Designing a minibinder against Piso0_002712

The target is the Piso0_002712 protein from Debaryomycetaceae.

Target sequence: MILSPAEKDIDRQIREWQKKKDMIVKAVRYKKTNESERIDQLICKWRDVCQSASNYLLNSMQLKIMHSGGYRVWKEKNARKDVDRAQEQEQRIEELNDLVNSEEFGDLSTLEQSDIMDHLHDLSKDSLTDTEDNNEEEEFTMQMLYKILNIDYDIVYP

Starting binder: VEEEEEEEAAFALRIIEEADDDDDLDDVLFILIGAAQMLRALKNGKSSAPRFDYRFFRRLRLRLS

Here is the predicted structure of the unmutated complex.
């Protein structure tokens, strides 16, 4: 099978572009591999920071709990704090809802209206508390600490 | 940029190792929240500095105290 001069030139151009593509793919893989290794090193360092800070905080909380009269006494005290916070936040949300529904709100600028709506949204989002898990446990644990802090336990302790 | 982040991590570890009282508890809490945000950003492949949520931090301080 004999190729015409035009077909030979097209075949040559294809081989040249394939060679360029192969070089670019190899260069991208090399760069991506080195960056990935450095990112993994940073992840390990910051994970170590998280674990060290968590160990300090856990120990500090366990000492506070012991000085408060034990886990049961501390848990009762925090349940009261959670109820008080929920009531206070409910009042704040009601006040913002009343403001949003008022005629004075319609007189505000668009920026002022947006700021108030953002604040209301943030308060609604912050209302989540995790009091349900504490009924069966005998001590304060790292998993409890991470629930309070709203940090994904699995990214720190894989 | 990445060299500066390694220095921040080493500095944060030193603060945690030297912490020994209730006044240092706020510093360690601040470090943990910032470190967790950095760890999440790195796992997502983002290099931009996370915005620190000071309202959330204040709420956590009150809950933990």
């Amino acid at each position: 099978m004999i190729l015409s001069p035009a077909e030979k030139d097209i075949d040559r151009q294809i081989r040249e572009w394939q060679k360029k593509k192969d070089m670019i793919v190899k260069a991208v893989r090399y760069k991506k591999t080195n960056e990935s290794e450095r990112i993994d090193q940073l992840i390990c360092k910051w994970r170590d920071v998280c674990q060290s800070a968590s160990n300090y905080l856990l120990n500090s909380m366990q000492l506070k709990i012991m000085h408060s009269g034990g886990y049961r006494v501390w848990k009762e005290k925090n349940a009261r704090k959670d109820v008080d916070r929920a009531q206070e936040q409910e009042q704040r949300i009601e006040e913002l809802n009343d403001l949003v529904n008022s005629e004075e709100f319609g007189d505000l600028s668009t920026l002022e209206q947006s700021d108030i709506m953002d604040h209301l949204h943030d308060l609604s989002k912050d209302s989540l508390t995790d009091t349900e898990d504490n009924n069966e446990e005998e001590e304060f644990t790292m998993q409890m600490l991470y629930k309070i802090l709203n940090i994904d336990y699995d990214i720190v302790y894989p | 940029v990445e060299e500066e982040e390694e220095e921040e991590a080493a500095f944060a570890l030193r603060i945690i190792e030297e912490a020994d009282d209730d006044d240092d508890l706020d510093d360690v809490l601040f470090i943990l929240i910032g470190a967790a945000q950095m760890l999440r950003a790195l796992k997502n492949g983002k290099s931009s500095a996370p915005r620190f949520d000071y309202r959330f931090f204040r709420r956590l301080r009150l809950r933990l105290s």

Everything said here about structures and binding comes from computational prediction, not from measurement.

Step 1. What does R59M, in the binder's third helix, do?

Result: It is predicted to be neutral, and the starting design remains the current lead. Arg59 only grazes the target's Asp126, and methionine finds no lasting partner, so there was probably little to lose.

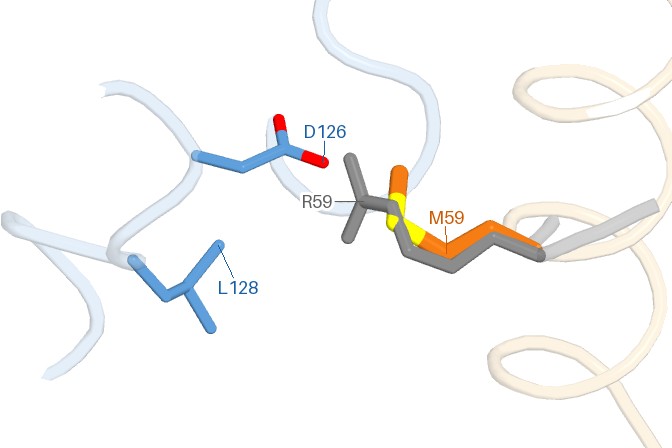
R59M near target Asp126 and Leu128, with the old side chain gray, the new one orange and target residues blue. Each close-up shows one of several predicted models, with close polar atoms joined by dashes; the description keeps to bonds found in a majority of the models.

Step 2. What happens with E6Y in the first helix and D21M in the following loop?

Result: Predicted affinity holds steady, and neither is kept. Tyr6 gives up a salt bridge to target Arg38 but lies against target Gln41, Leu42 and Lys45, possibly an even trade. Position 21 hydrogen-bonds to target Tyr56 through its backbone, which methionine preserves.

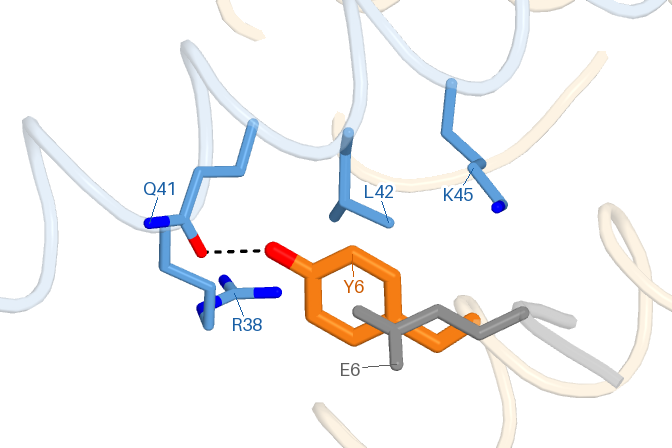
E6Y with target Arg38, Gln41, Leu42 and Lys45.

Step 3. How do E2D, M38L and R63Q, one in each helix, fare together?

Result: The calculation shows no clear preference, so the lead stands. The shorter Asp2 retains target Arg38 but loses Leu42, while the binder's Leu38 adds target Lys21 and Ile24 to its contact with Trp46. Gln63 sheds both a salt bridge to target Asp82 and a likely repulsion from Arg85. Gains and losses may cancel.

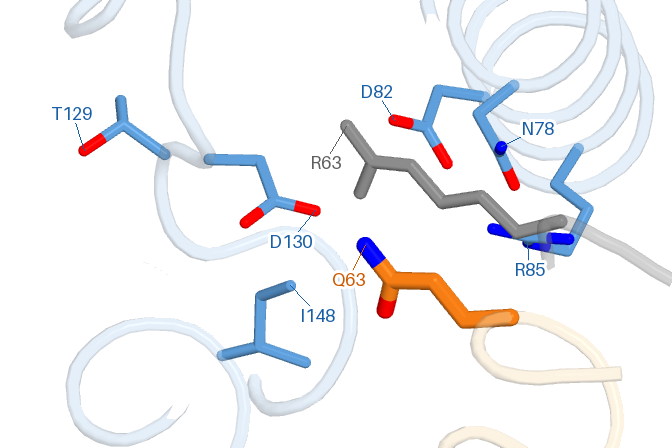
R63Q amid target Asn78, Asp82, Arg85 and Ile148.

Step 4. Does I16V, in the first helix, change anything?

Result: It is predicted to be neutral and is set aside. Valine is one carbon smaller than isoleucine, yet still reaches target Ser52 and Ala53.

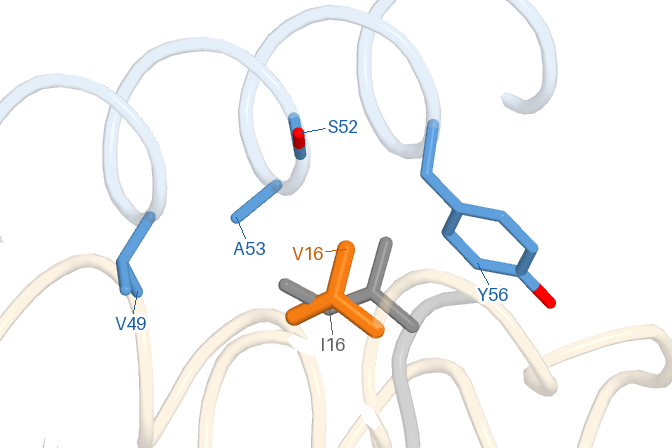
I16V with target Val49, Ser52, Ala53 and Tyr56.

Step 5. What about I31V, A35F and R40A, all in the second helix?

Result: Predicted affinity falls, and the set is dropped. Phe35 faces target Trp46 and Val49, as alanine did, but the binder shifts and its Glu8 and Ala9 lose Trp46. The large ring may crowd this spot, although its effect is not isolated. Positions 31 and 40 make only faint contacts before and after.

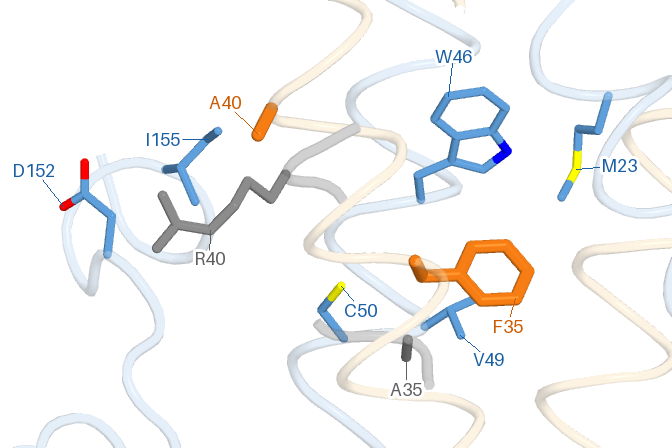
A35F and R40A with target Trp46, Val49, Asp152 and Ile155.

Step 6. What follows from E2L and L13M in the first helix?

Result: The modelled interaction gets stronger, and this becomes the current lead. Leu2 stays against target Arg38 and exchanges Leu42 for Ile39, a suitable neighbor for a nonpolar side chain. Met13 extends beyond target Val49 to Asp48 and Ser52. Either change, or both, could explain the gain.

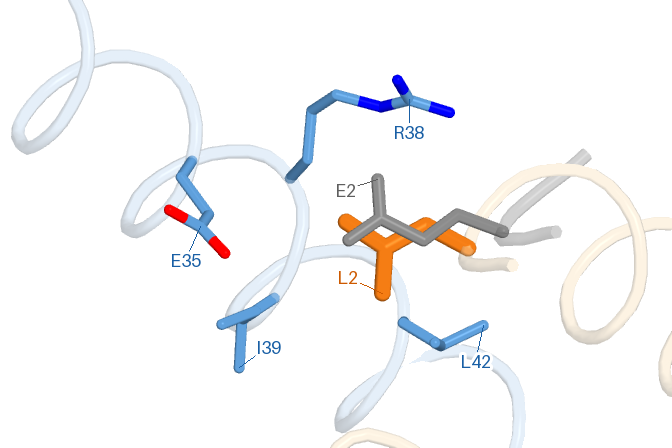
E2L beside target Glu35, Arg38, Ile39 and Leu42.

Step 7. How does the lead respond to A9F in the first helix and L42D in the second?

Result: The pair is disfavored by the calculation and discarded. Phe9 reaches target Leu42 and Lys45 as well as Trp46. The binder's Asp42 loses target Leu42 and puts a charge against Ile43. Charge on this hydrophobic patch is a plausible cost, as is bulk at position 9.

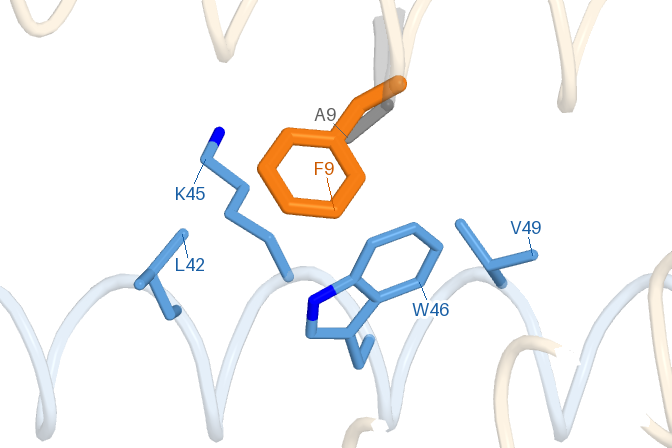
A9F with target Leu42, Lys45, Trp46 and Val49.

Step 8. What do I16Q in the first helix and L29F in the second bring?

Result: Predicted affinity falls sharply, and both are dropped. Ile16 sits against target Val49, Ser52 and Ala53, whereas polar glutamine holds none of them. Phe29 keeps leucine's partners, target Leu57 and Leu149. The lost packing at 16 is the more visible explanation, but the larger ring could contribute.

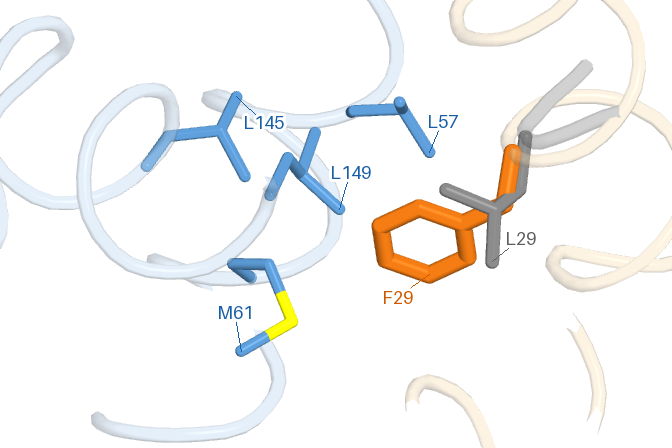
L29F near target Leu57, Met61, Leu145 and Leu149.

Step 9. Do E5Q in the first helix and R40D in the second matter?

Result: Together they are predicted to be neutral, leaving the lead unchanged. Position 5 still touches target Leu42, and position 40 still touches target Ile155. Neither contact appears to depend on charge.

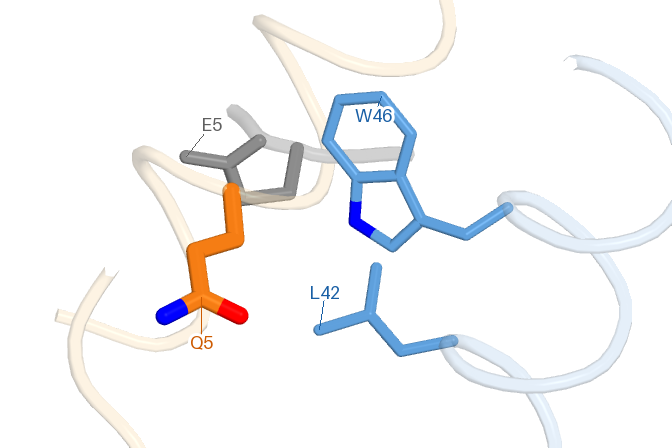
E5Q with target Leu42 and Trp46.

Step 10. What comes of A9E in the first helix with L62R and R63E in the third?

Result: The modelled interaction gets weaker, and none is kept. Glu9 gains target Lys45 and Val49 but brings a charge beside Trp46, which may be costly. Arg62 loses leucine's faint contact with target Lys81. Glu63 removes a like-charge pairing with target Arg85 but loosens contact with Ile148.

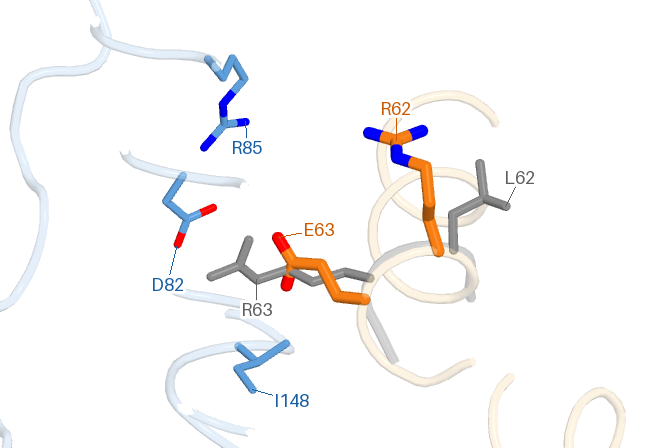
R63E and L62R near target Asp82, Arg85 and Ile148.

Step 11. What is the effect of V28W in the second helix?

Result: It is predicted to be strongly deleterious, so valine stays. Both residues meet target Ala53, Tyr56 and Leu57. With tryptophan, however, the binder's Met13, Ile16 and Ala19 lose target Ser52, Ala53 and Tyr56, respectively. The bulky ring probably pries the neighboring helix away.

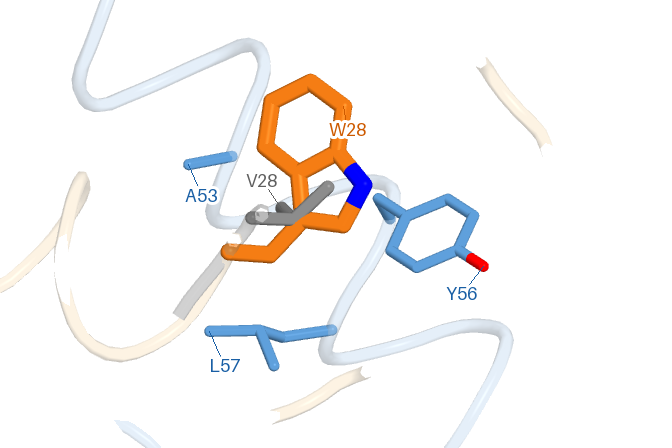
V28W against target Ala53, Tyr56 and Leu57.

Step 12. How do L25K and L39F, both in the second helix, compare with the lead?

Result: Predicted affinity is about level, and the lead is retained. Lys25 gives up packing against target Tyr56 and Leu57 and approaches the like-charged Lys64. Phe39 keeps target Ile43, Arg47 and Ile155 but loses Val156. These contacts do not explain the absence of a penalty.

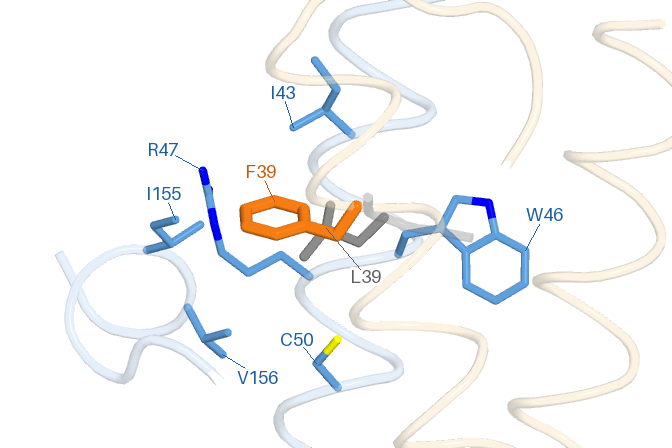
L39F among target Ile43, Trp46, Arg47, Ile155 and Val156.

Step 13. What does E6H do in the first helix?

Result: The calculation is indifferent, and glutamate stays. Histidine loses the salt bridge to target Arg38, keeps Leu42 and hydrogen-bonds to Lys45. As with tyrosine in step 2, other contacts seem able to replace the bridge.

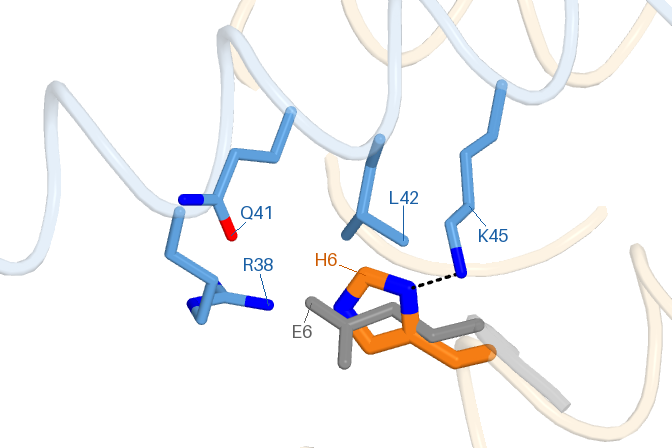
E6H with target Arg38, Gln41, Leu42 and Lys45.

Step 14. And L64K, near the end of the third helix?

Result: Predicted affinity falls, so leucine is retained. Leu64 rests against target Met61 and Ile148, while lysine finds no stable partner. The binder's Leu32 and Leu60 also lose target Leu149, suggesting that Leu64 helps secure a wider hydrophobic cluster.

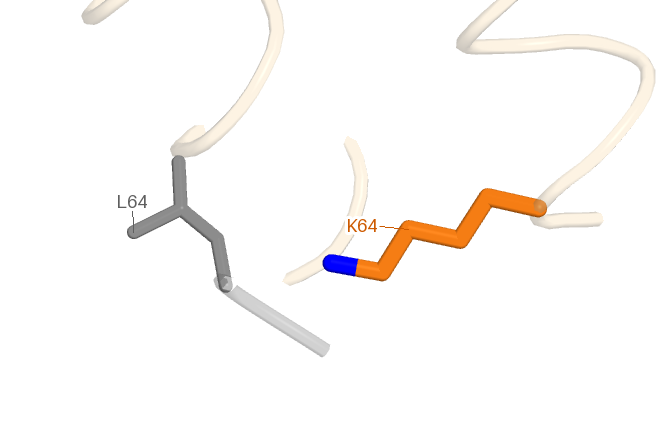
L64K, with the old binder overlaid on the new pose and no target residue close enough to draw.

Step 15. What does I16V do in the first helix of the current lead?

Result: It is predicted to be beneficial and is carried forward. Valine keeps target Ser52 and Ala53 and releases Val49, while the binder's Ala9 and Ala12 gain target Lys45 and Trp46, respectively. The same mutation was neutral in step 4, before Leu2 and Met13 were present. The smaller residue may let this altered helix settle better.

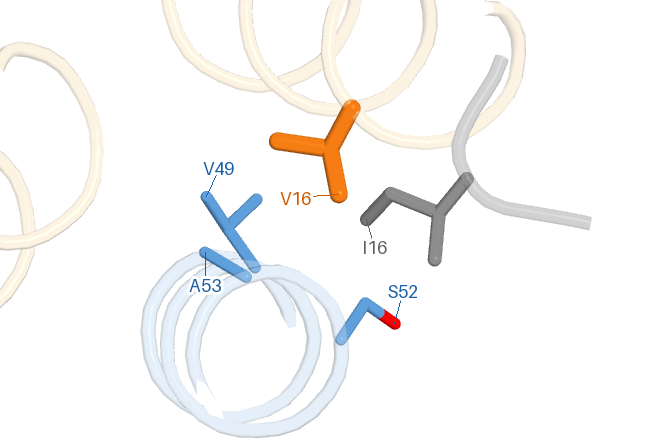
I16V beside target Val49, Ser52 and Ala53.

Step 16. What happens with A9G in the first helix, D21G in the loop and K43M in the second helix?

Result: The trio is disfavored by the calculation and is not adopted. Gly9 loses alanine's packing against target Lys45 and Trp46, and glycine also tends to destabilize helices. Gly21 preserves the backbone bond to target Tyr56. Met43 replaces a positive charge near target Arg47 with contacts to target Ile43 and Ile155.

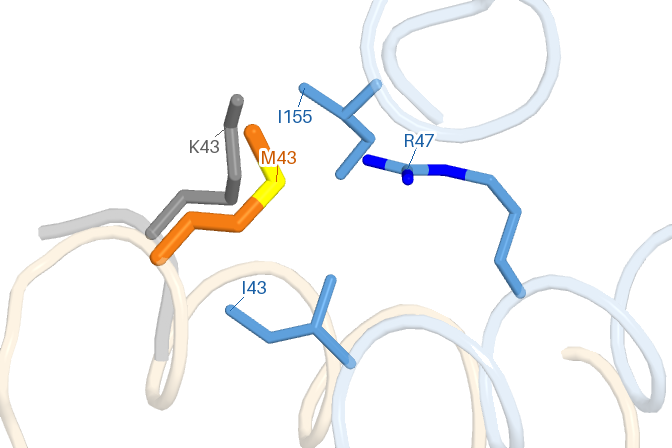
K43M with target Ile43, Arg47 and Ile155.

Step 17. What if D21G and K43M are combined with I33L in the second helix?

Result: Predicted affinity rises, and all three enter the current lead. Met43 again swaps likely repulsion for hydrophobic contact, and Gly21 keeps its backbone bond. Leu33 brushes target Leu149 and Ile151, where isoleucine had no lasting contact. The contrast with step 16 suggests that Gly9 was harmful, that Leu33 helps, or both.

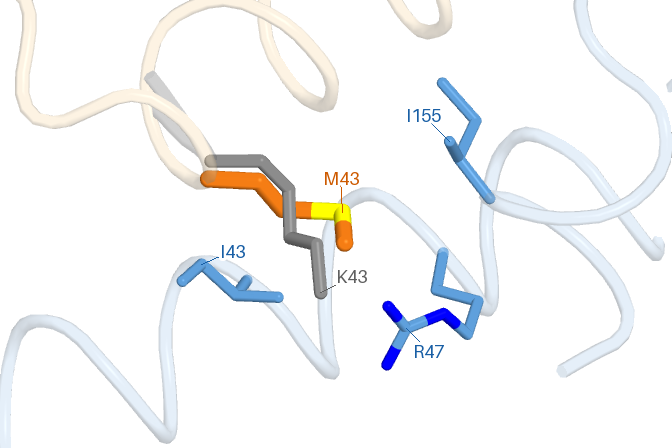
K43M near target Ile43, Arg47 and Ile155.

Step 18. How does G21W, in the loop, fare?

Result: The modelled interaction gets weaker, and glycine stays. Tryptophan keeps the backbone bond to target Tyr56 and adds packing against it, while the binder's Ala9 loses target Lys45. The contacts do not clearly explain the decline, though the loop may accommodate such bulk poorly.

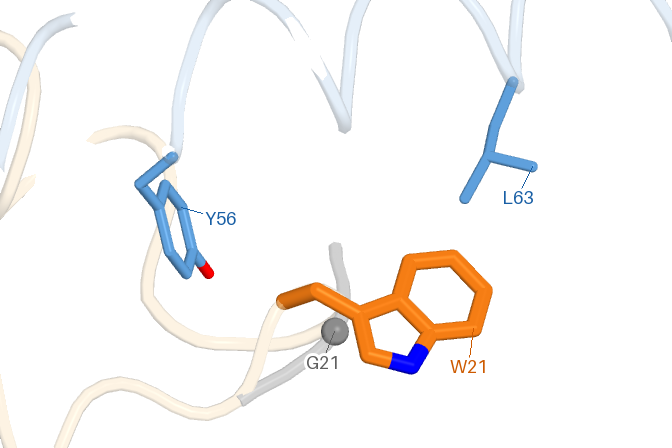
G21W with target Tyr56 and Leu63.

The best design is the lead from step 17, carrying E2L, L13M, I16V, D21G, I33L and K43M. Its interface is confidently modelled, and its predicted binding is far better than that of the starting design.

Final binder: VLEEEEEEAAFAMRIVEEADGDDDLDDVLFILLGAAQMLRALMNGKSSAPRFDYRFFRRLRLRLS

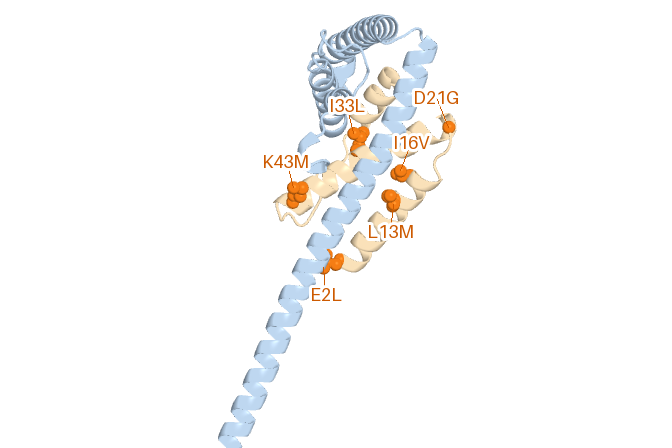
The final complex, with the target pale blue, the binder pale orange and side chains that differ from the start as orange spheres.

The predictions favor a closely fitted, mostly nonpolar face along the target helix bearing Trp46, Val49, Ala53, Tyr56 and Leu57. Against it they prefer compact binder residues: alanine at 9 and 35, and valine at 16 and 28. The binder's Leu32, never varied, spans this helix and target Leu149 and Ile151. Binder positions 39, 42 and 43 suit hydrophobic side chains around target Ile43, and Leu64 suits target Met61. Leu2, Met13, Gly21, Leu33 and Met43 are favored, but only as tested in combinations. Binder positions 5, 6, 40 and 59 appear tolerant of changes in charge.

The clearest things to avoid, according to the calculations, are tryptophan at binder positions 28 and 21 and lysine at 64. Combined mutations also caution against glutamine at 16, aspartate at 42, phenylalanine at 29 or 35, and phenylalanine, glutamate or glycine at 9.